Designing a minibinder against an addiction module antidote protein

The target is an addiction module antidote protein from Fibrobacteraceae.

Target sequence: MKSMKKRDAEVTDLDVADLLKTEEDVILLLEEALAANDPVLWQRCLEHAARSAGMAKIAKKAGLNRESLYKALKEDAHPRFDTVMRVLKAMGLKLVIAPCVAEKKTRYSAKRGGVKR

Starting binder sequence: NKKIIKEIKKILRLEKAFLLIQIVEIKQEIKKSKNKEEKAQLEKAIEIIKKMIESNDRFYKKVMKILKEALQ

The two are predicted to dock like this:
């Protein structure tokens, strides 16, 4: 009986992973977190993204057990970079390298080479 | 035509990403806070942002449906 009750409507129980409805949501979240230049924020977002995709599934694809993945993605963890790359690959994502460009326009100039926001 | 649709889609999805990051940051502030009144205000902020995300999701679905029908 109790196992069928999960996230009840408490705001503090809100799971960000449940708000990530599509792969595009995940990609944009991770890109915005990278643009913030805050590795801790990015790591928190990666944890939410992995949960939205299914921790057991991601762990299996990354060659990790589920508890090891959970520990690696906690906010105070310092996962090895190869672990991060394996998690991203398991989610169907890859890192790409792009040059940093100076902002020249307002945030609503959402051009591909210029300003994102 | 398709480029305009892609830009509208991008704008709507970027707004959601921005709002989600705000929730992630506020949840961390709640964990750090020892002040019951501060926590309550932060929880109210999360609820407002959640409603903005839900509105964004509904608006996105409606826009995409209209655009798909118009392209047939």
């Amino acid at each position: 009986m109790k196992s069928m009750k999960k996230r009840d409507a408490e705001v503090t129980d809100l799971d960000v992973a449940d708000l990530l409805k599509t792969e595009e949501d995940v990609i944009l979240l991770l890109e915005e977190a990278l643009a913030a230049n805050d590795p801790v924020l990015w790591q928190r977002c990666l944890e939410h993204a992995a949960r939205s995709a299914g921790m057991a599934k991601i762990a299996k694809k990354a060659g990790l057990n589920r508890e090891s993945l959970y520990k690696a993605l906690k906010e105070d963890a310092h996962p090895r970079f190869d672990t991060v790359m394996r998690v991203l690959k398991a989610m169907g994502l890859k890192l790409v390298i792009a040059p940093c460009v100076a902002e020249k326009k307002t945030r609503y100039s959402a051009k591909r080479g210029g300003v994102k926001r | 035509n398709k480029k305009i649709i892609k830009e509208i889609k991008k704008i709507l999805r970027l707004e959601k990403a921005f709002l989600l990051i705000q929730i992630v940051e506020i949840k961390q502030e709640i964990k750090k806070s020892k002040n019951k009144e501060e926590k309550a205000q932060l929880e109210k902020a999360i609820e407002i942002i959640k409603k903005m995300i839900e509105s964004n999701d509904r608006f996105y679905k409606k826009v995409m449906k209209i655009l798909k029908e118009a392209l047939q």

Every structure and outcome here reflects how a prediction model sees the interface, and none comes from a laboratory measurement.

What happens when the binder's first helix takes Lys16Tyr and Phe18Asp together? Predicted binding is greatly reduced, so the starting design stays. There, Lys16 forms a salt bridge with target Asp25 and a hydrogen bond to the backbone of target Leu19, while Phe18 rests against target Arg117. The mutant cannot be placed reliably. Removing a positive charge and adding a negative one near acidic target residues may be the cause, but the two effects cannot be separated.

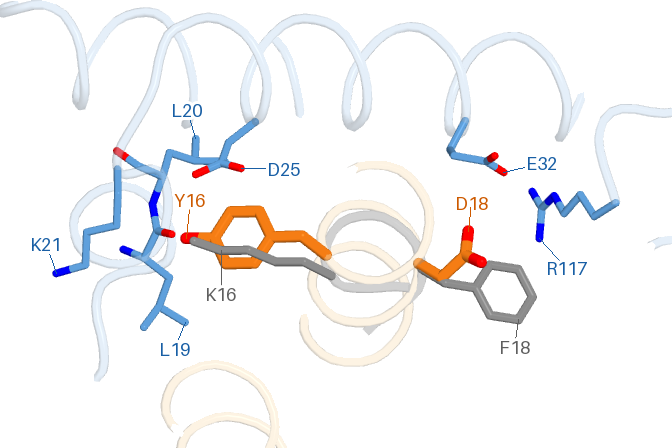
Lys16Tyr and Phe18Asp are laid onto the earlier pose, with old side chains gray, new ones orange and target residues, including Leu19, Asp25 and Arg117, blue. The close-ups each come from a single predicted structure, whose polar contacts are dashed; a bond that most other predictions lack is treated as absent in the text.

How does the binder fare with Arg13Gln and Leu20Arg, also in the first helix? This pair is predicted to impair binding severely and is dropped. Arg13 originally pairs with target Asp25 and lies against Glu24 and Leu28, and binder Leu20 meets target Leu19. The model finds no convincing arrangement for the mutant. Either losing the salt bridge or forcing a charge into a hydrophobic contact could be responsible.

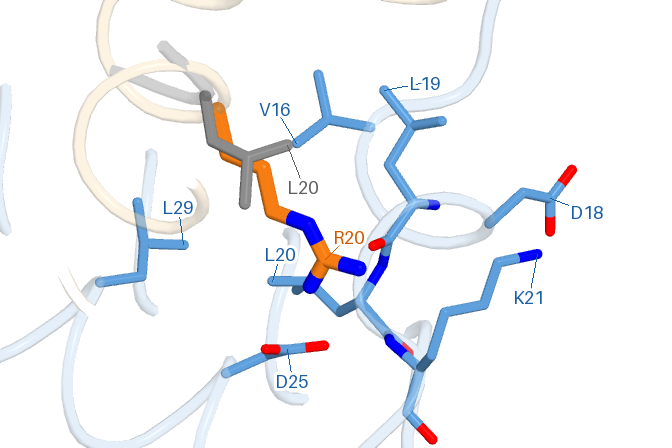
Leu20Arg is overlaid on the earlier pose near target Val16, Leu19 and Leu29.

What does the single mutation Ile21Ala do? By the model, the mutant is less likely to bind, and isoleucine stays. From the first helix, Ile21 reaches target Leu29, Glu32, Ala33 and Leu41, a largely hydrophobic patch. Alanine is probably too short to fill that space, though the mutant's position is too uncertain to show its contacts.

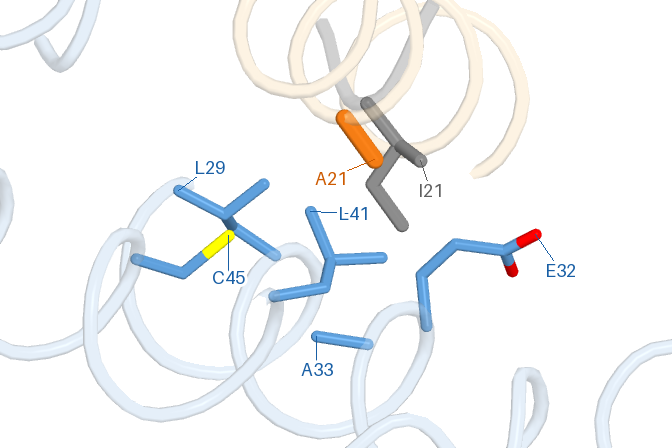
Ile21Ala is shown with target Leu29, Glu32, Ala33 and Leu41.

Does Glu43Tyr, in the binder's second helix, make a difference? Predicted binding is essentially unchanged, and the mutation is not kept. Glutamate lies against target Val11 and Thr12, whereas tyrosine keeps only Val11. The aromatic ring appears to offer no net advantage here.

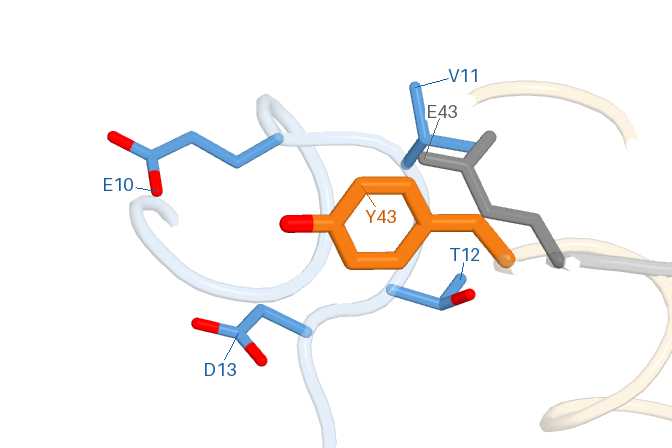
Glu43Tyr appears beside target Val11 and Thr12.

What about Ala17Tyr, in the middle of the first helix? The modelled interaction gets weaker, so alanine is retained. Its methyl group sits directly against target Leu28. A tyrosine ring may not fit where the helices approach so closely, but without a dependable pose for the mutant, crowding remains an inference.

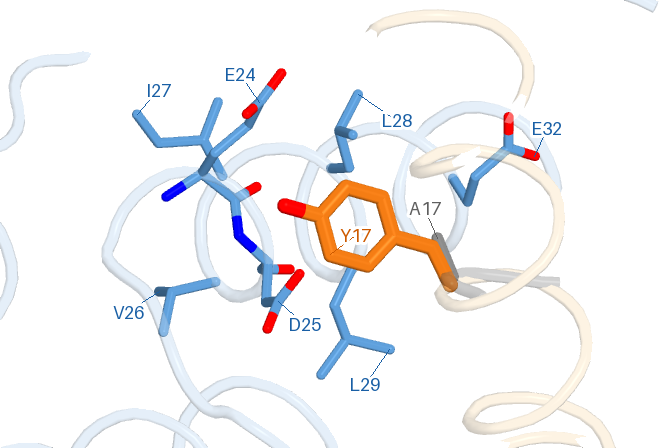
Ala17Tyr is superimposed on the earlier pose near target Asp25, Leu28 and Leu29.

How do Leu14Phe and Phe18Leu act together in the first helix? They leave predicted binding about where it was and are set aside. Leu14 only grazes target Leu28 and Glu32, while Phe14 settles against Glu32. At binder position 18, the contact moves from target Arg117 to Glu32. Both new side chains thus meet an acidic residue whose charge neither can complement, which may be why nothing is gained.

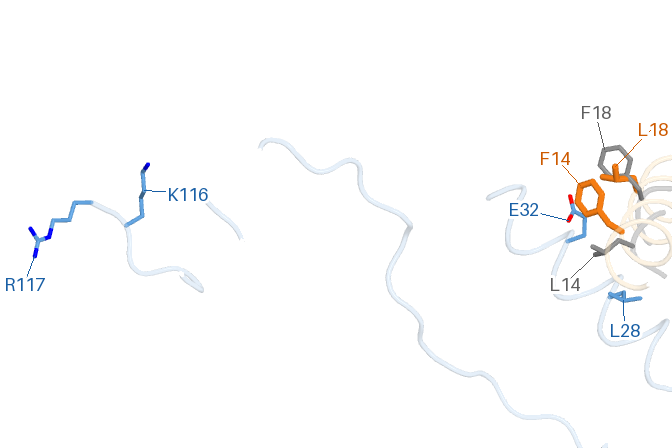
Leu14Phe and Phe18Leu are drawn with target Leu28, Glu32 and Arg117.

What comes of Leu14Met alone? The modelled interaction is about as strong as before, and the starting design is still the best design so far. Methionine makes no lasting contact with the target, so leucine's faint touch on target Leu28 and Glu32 seems to contribute little.

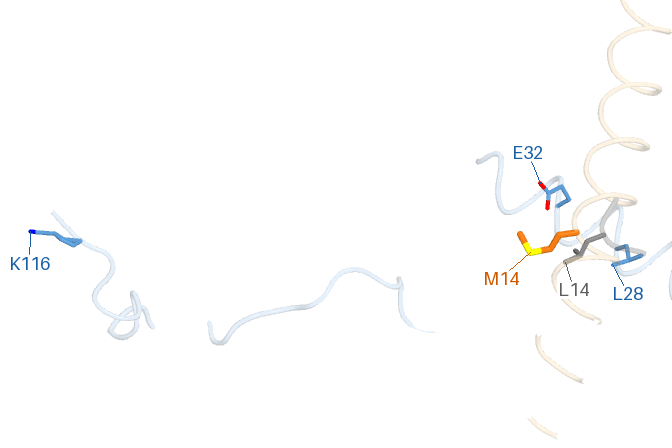
Leu14Met is shown near target Leu28, Glu32 and Lys116.

What if each binder helix receives an arginine, through Leu14Arg and Glu43Arg? Predicted binding is improved, and this mutant becomes the best design so far. The contacts do not explain why. Arg14 only brushes target Leu28 and Glu32, as leucine did, and Arg43 touches target Val11 and Thr12 more lightly than glutamate did. Extra positive charge may suit this acidic stretch of the target, but neither mutation can be credited alone.

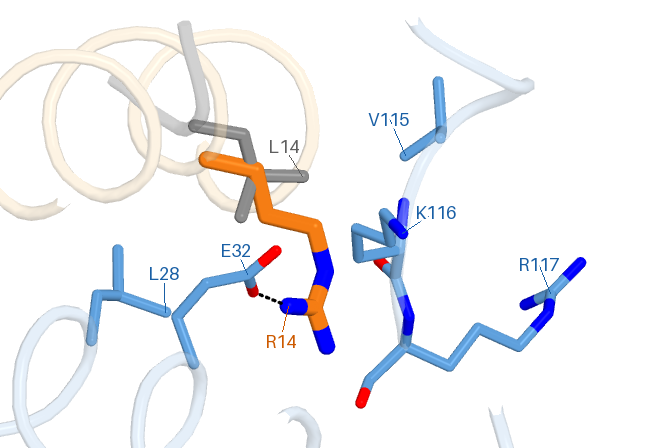
Leu14Arg appears with target Leu28, Glu32, Lys116 and Arg117.

How does this design respond to Phe18Lys in the first helix? The modelled interaction gets stronger, and the lysine is carried forward with both arginines. Phe18, which in this background leans on target Tyr108, gives way to a lysine lying against target Glu32. Leucine reached the same glutamate in an earlier double mutant without benefit, suggesting that the positive charge matters. Elsewhere, binder Leu20 gains contact with target Leu29, and binder Lys31 comes near the similarly charged target Arg44.

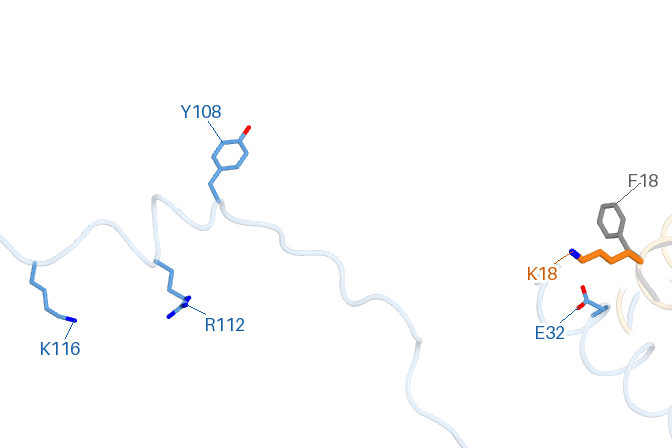
Phe18Lys is shown with target Glu32 and Tyr108.

What does Ile21Ala do in this new background? It is predicted to impair binding and is again rejected. Ile21 fits against target Leu29, Glu32 and Ala33, whereas alanine scarcely reaches Leu29 and Leu41. Its neighbours shift too: binder Arg13, Ala17 and Leu20 lose their respective contacts with target Leu28, Glu32 and Leu29, while binder Leu20 picks up target Val16 and binder Val24 meets target His48. The bulk of isoleucine seems to help seat the whole helix.

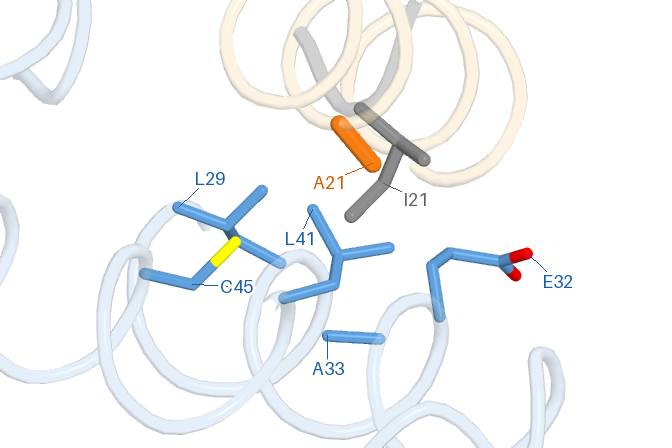
Ile21Ala is drawn among target Leu29, Glu32, Ala33, Leu41 and Cys45.

What is the effect of Arg13His in the first helix? Predicted binding is reduced, and arginine stays. Histidine still lies against target Glu24 and Leu28 and adds a hydrogen bond to Glu24, but the salt bridge to target Asp25 disappears. Binder Leu20 also loses target Leu29. A shorter, mostly neutral side chain apparently cannot replace arginine's reach and charge.

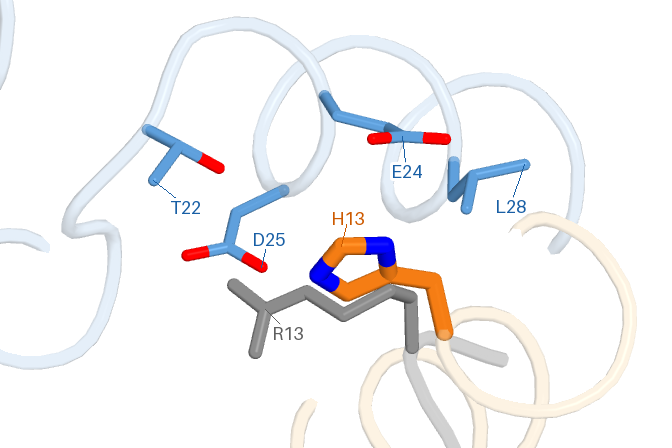
Arg13His appears beside target Glu24, Asp25 and Leu28.

Does Glu47Asp in the second helix change anything? By the model, the mutant is about as likely to bind as the best design so far, and it is not adopted. Glutamate only skims target Val11, and the shorter aspartate has no consistent partner, so there is probably little to lose.

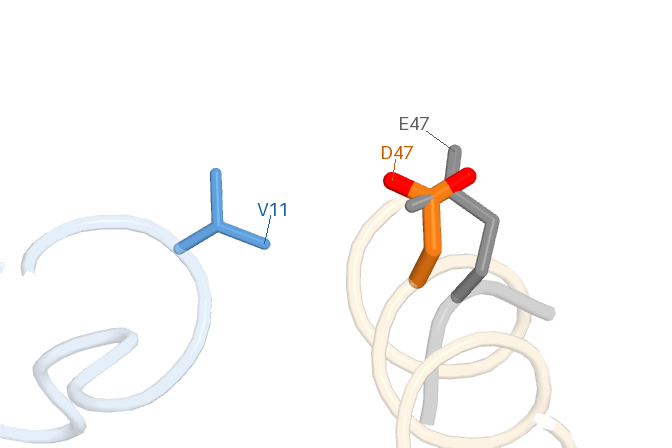
Glu47Asp is shown with target Val11.

What follows from combining Ala17Trp and Lys27Tyr in the first helix? The modelled interaction gets much weaker, and both are discarded. Beforehand, Ala17 nestles against target Leu28 and Glu32, and Lys27 donates a hydrogen bond to the backbone of target Leu14. No trustworthy pose emerges afterwards. Crowding by tryptophan would agree with the Ala17Tyr result, although the change at position 27 may also contribute.

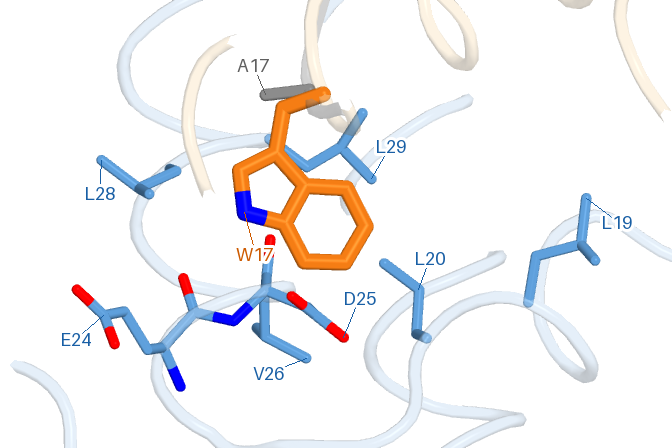
Ala17Trp is laid onto the earlier pose near target Asp25, Leu28 and Leu29.

How does Gln28Ile, toward the end of the first helix, turn out? It is predicted to improve binding and joins the best design so far. Glutamine makes only glancing contact with target Arg44 and Glu75, while isoleucine sits against target Leu41 and Arg44. The branched hydrophobic side chain plausibly suits the leucine and the nonpolar stem of the arginine. The gain comes even though binder Ala17 loses contact with target Glu32.

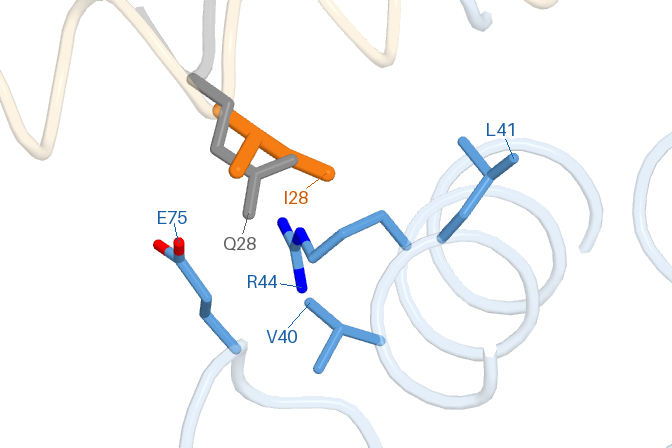
Gln28Ile is drawn with target Val40, Leu41, Arg44 and Glu75.

What does Ala45Gly do in the second helix? Predicted binding stays much the same, and alanine is kept. Neither residue has a steady contact with the target, although binder Lys31 now meets target Glu75. Glycine generally destabilizes helices, but no such cost is evident in this outcome.

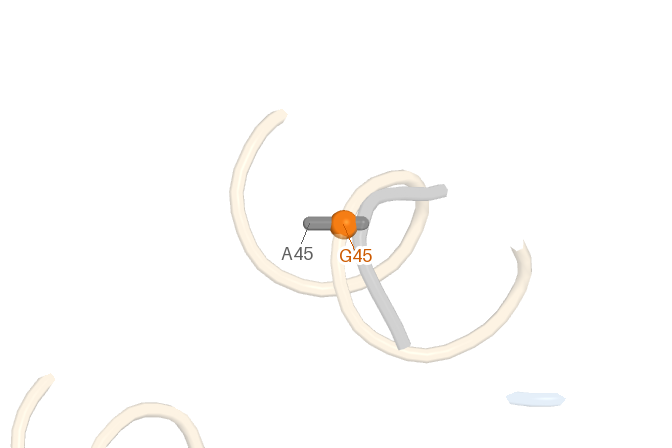
Ala45Gly is shown with no target residue close enough to draw.

How does the second helix take Glu47Thr? The modelled interaction is little changed, so the mutation is left behind. Threonine, like glutamate, hardly reaches target Val11, and the contact between binder Lys31 and target Glu75 appears here too. Together with the aspartate mutant, this suggests that position 47 is peripheral.

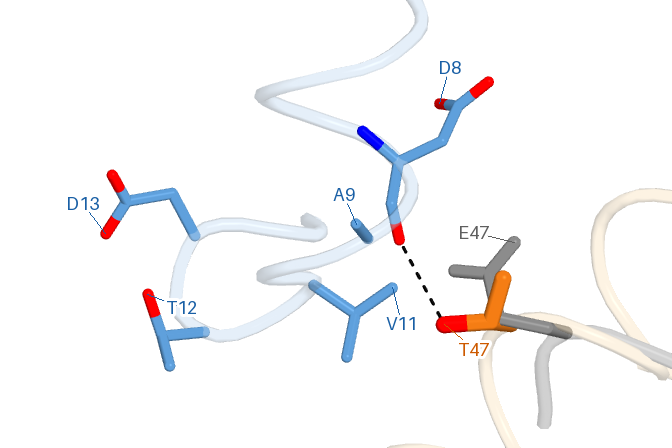
Glu47Thr appears near target Ala9, Val11 and Thr12.

What happens with Lys27Gln in the first helix? The model finds this mutant more likely to bind, and the mutation is kept. Glutamine preserves the hydrogen bond to the backbone of target Leu14 but gives up lysine's contact with target Val16. Meanwhile binder Arg14 settles against target Leu28, and binder Val24 against target Arg44. A neutral amide may make the same bond at a lower cost in shedding water, though the gains elsewhere could matter as well.

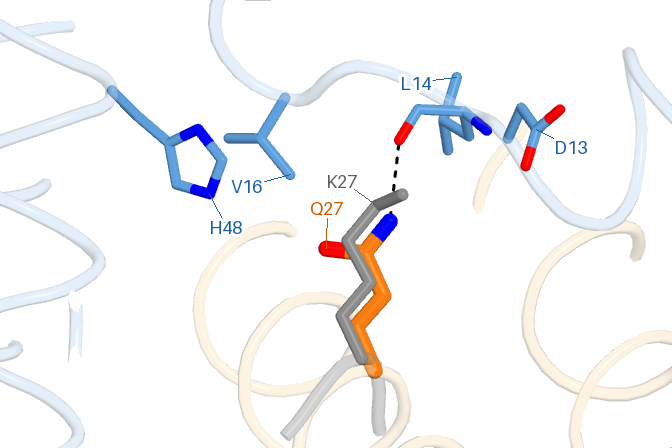
Lys27Gln is shown with target Asp13, Leu14, Val16 and His48.

The best design overall carries Leu14Arg, Phe18Lys, Lys27Gln, Gln28Ile and Glu43Arg. Its predicted binding is far better than that of the starting design, and its interface is modelled with confidence.

Final binder sequence: NKKIIKEIKKILRREKAKLLIQIVEIQIEIKKSKNKEEKAQLRKAIEIIKKMIESNDRFYKKVMKILKEALQ

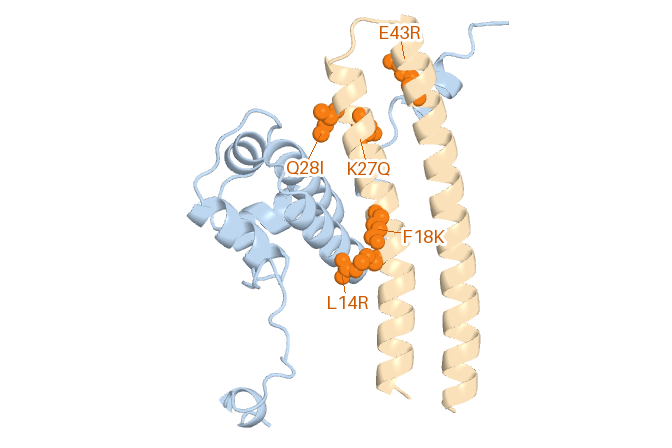
The whole final complex shows the target in pale blue and the binder in pale orange, with side chains that differ from the start as orange spheres.

Against this target, the predictions favor a first helix with a positively charged stretch followed by a hydrophobic one. In the final model, binder Lys9 forms a salt bridge with target Glu24, binder Arg13 and Lys16 with target Asp25, and binder Arg14 with target Glu31 and Glu32. Binder Lys18 also lies against that Glu32. Single mutations support arginine over histidine at position 13 and lysine over phenylalanine at 18, while the case for the others rests on paired mutations or contacts alone.

Further along, the predictions favor substantial aliphatic side chains, particularly Ile21 and Ile28. With binder Leu20 and Val24, they cover a target surface that includes Val16, Leu19, Leu29, Ala33, Val40 and Leu41. Binder position 17 does best as a small alanine against target Leu28, and position 27 as a glutamine that hydrogen bonds to the backbone of target Leu14. Beyond these, binder Lys31 pairs with target Glu75. The second helix appears to play a supporting part, with Arg43 on target Thr12 and Ile46 and Lys50 on target Leu14, and the single mutations tried at 43, 45 and 47 make little difference.

The predictions argue against putting a bulky aromatic residue at binder position 17, shrinking Ile21 or giving up the salt bridges to target Asp25. More tentatively, because the evidence comes from double mutants, they also disfavor an acidic residue at position 18 and a positive charge at position 20.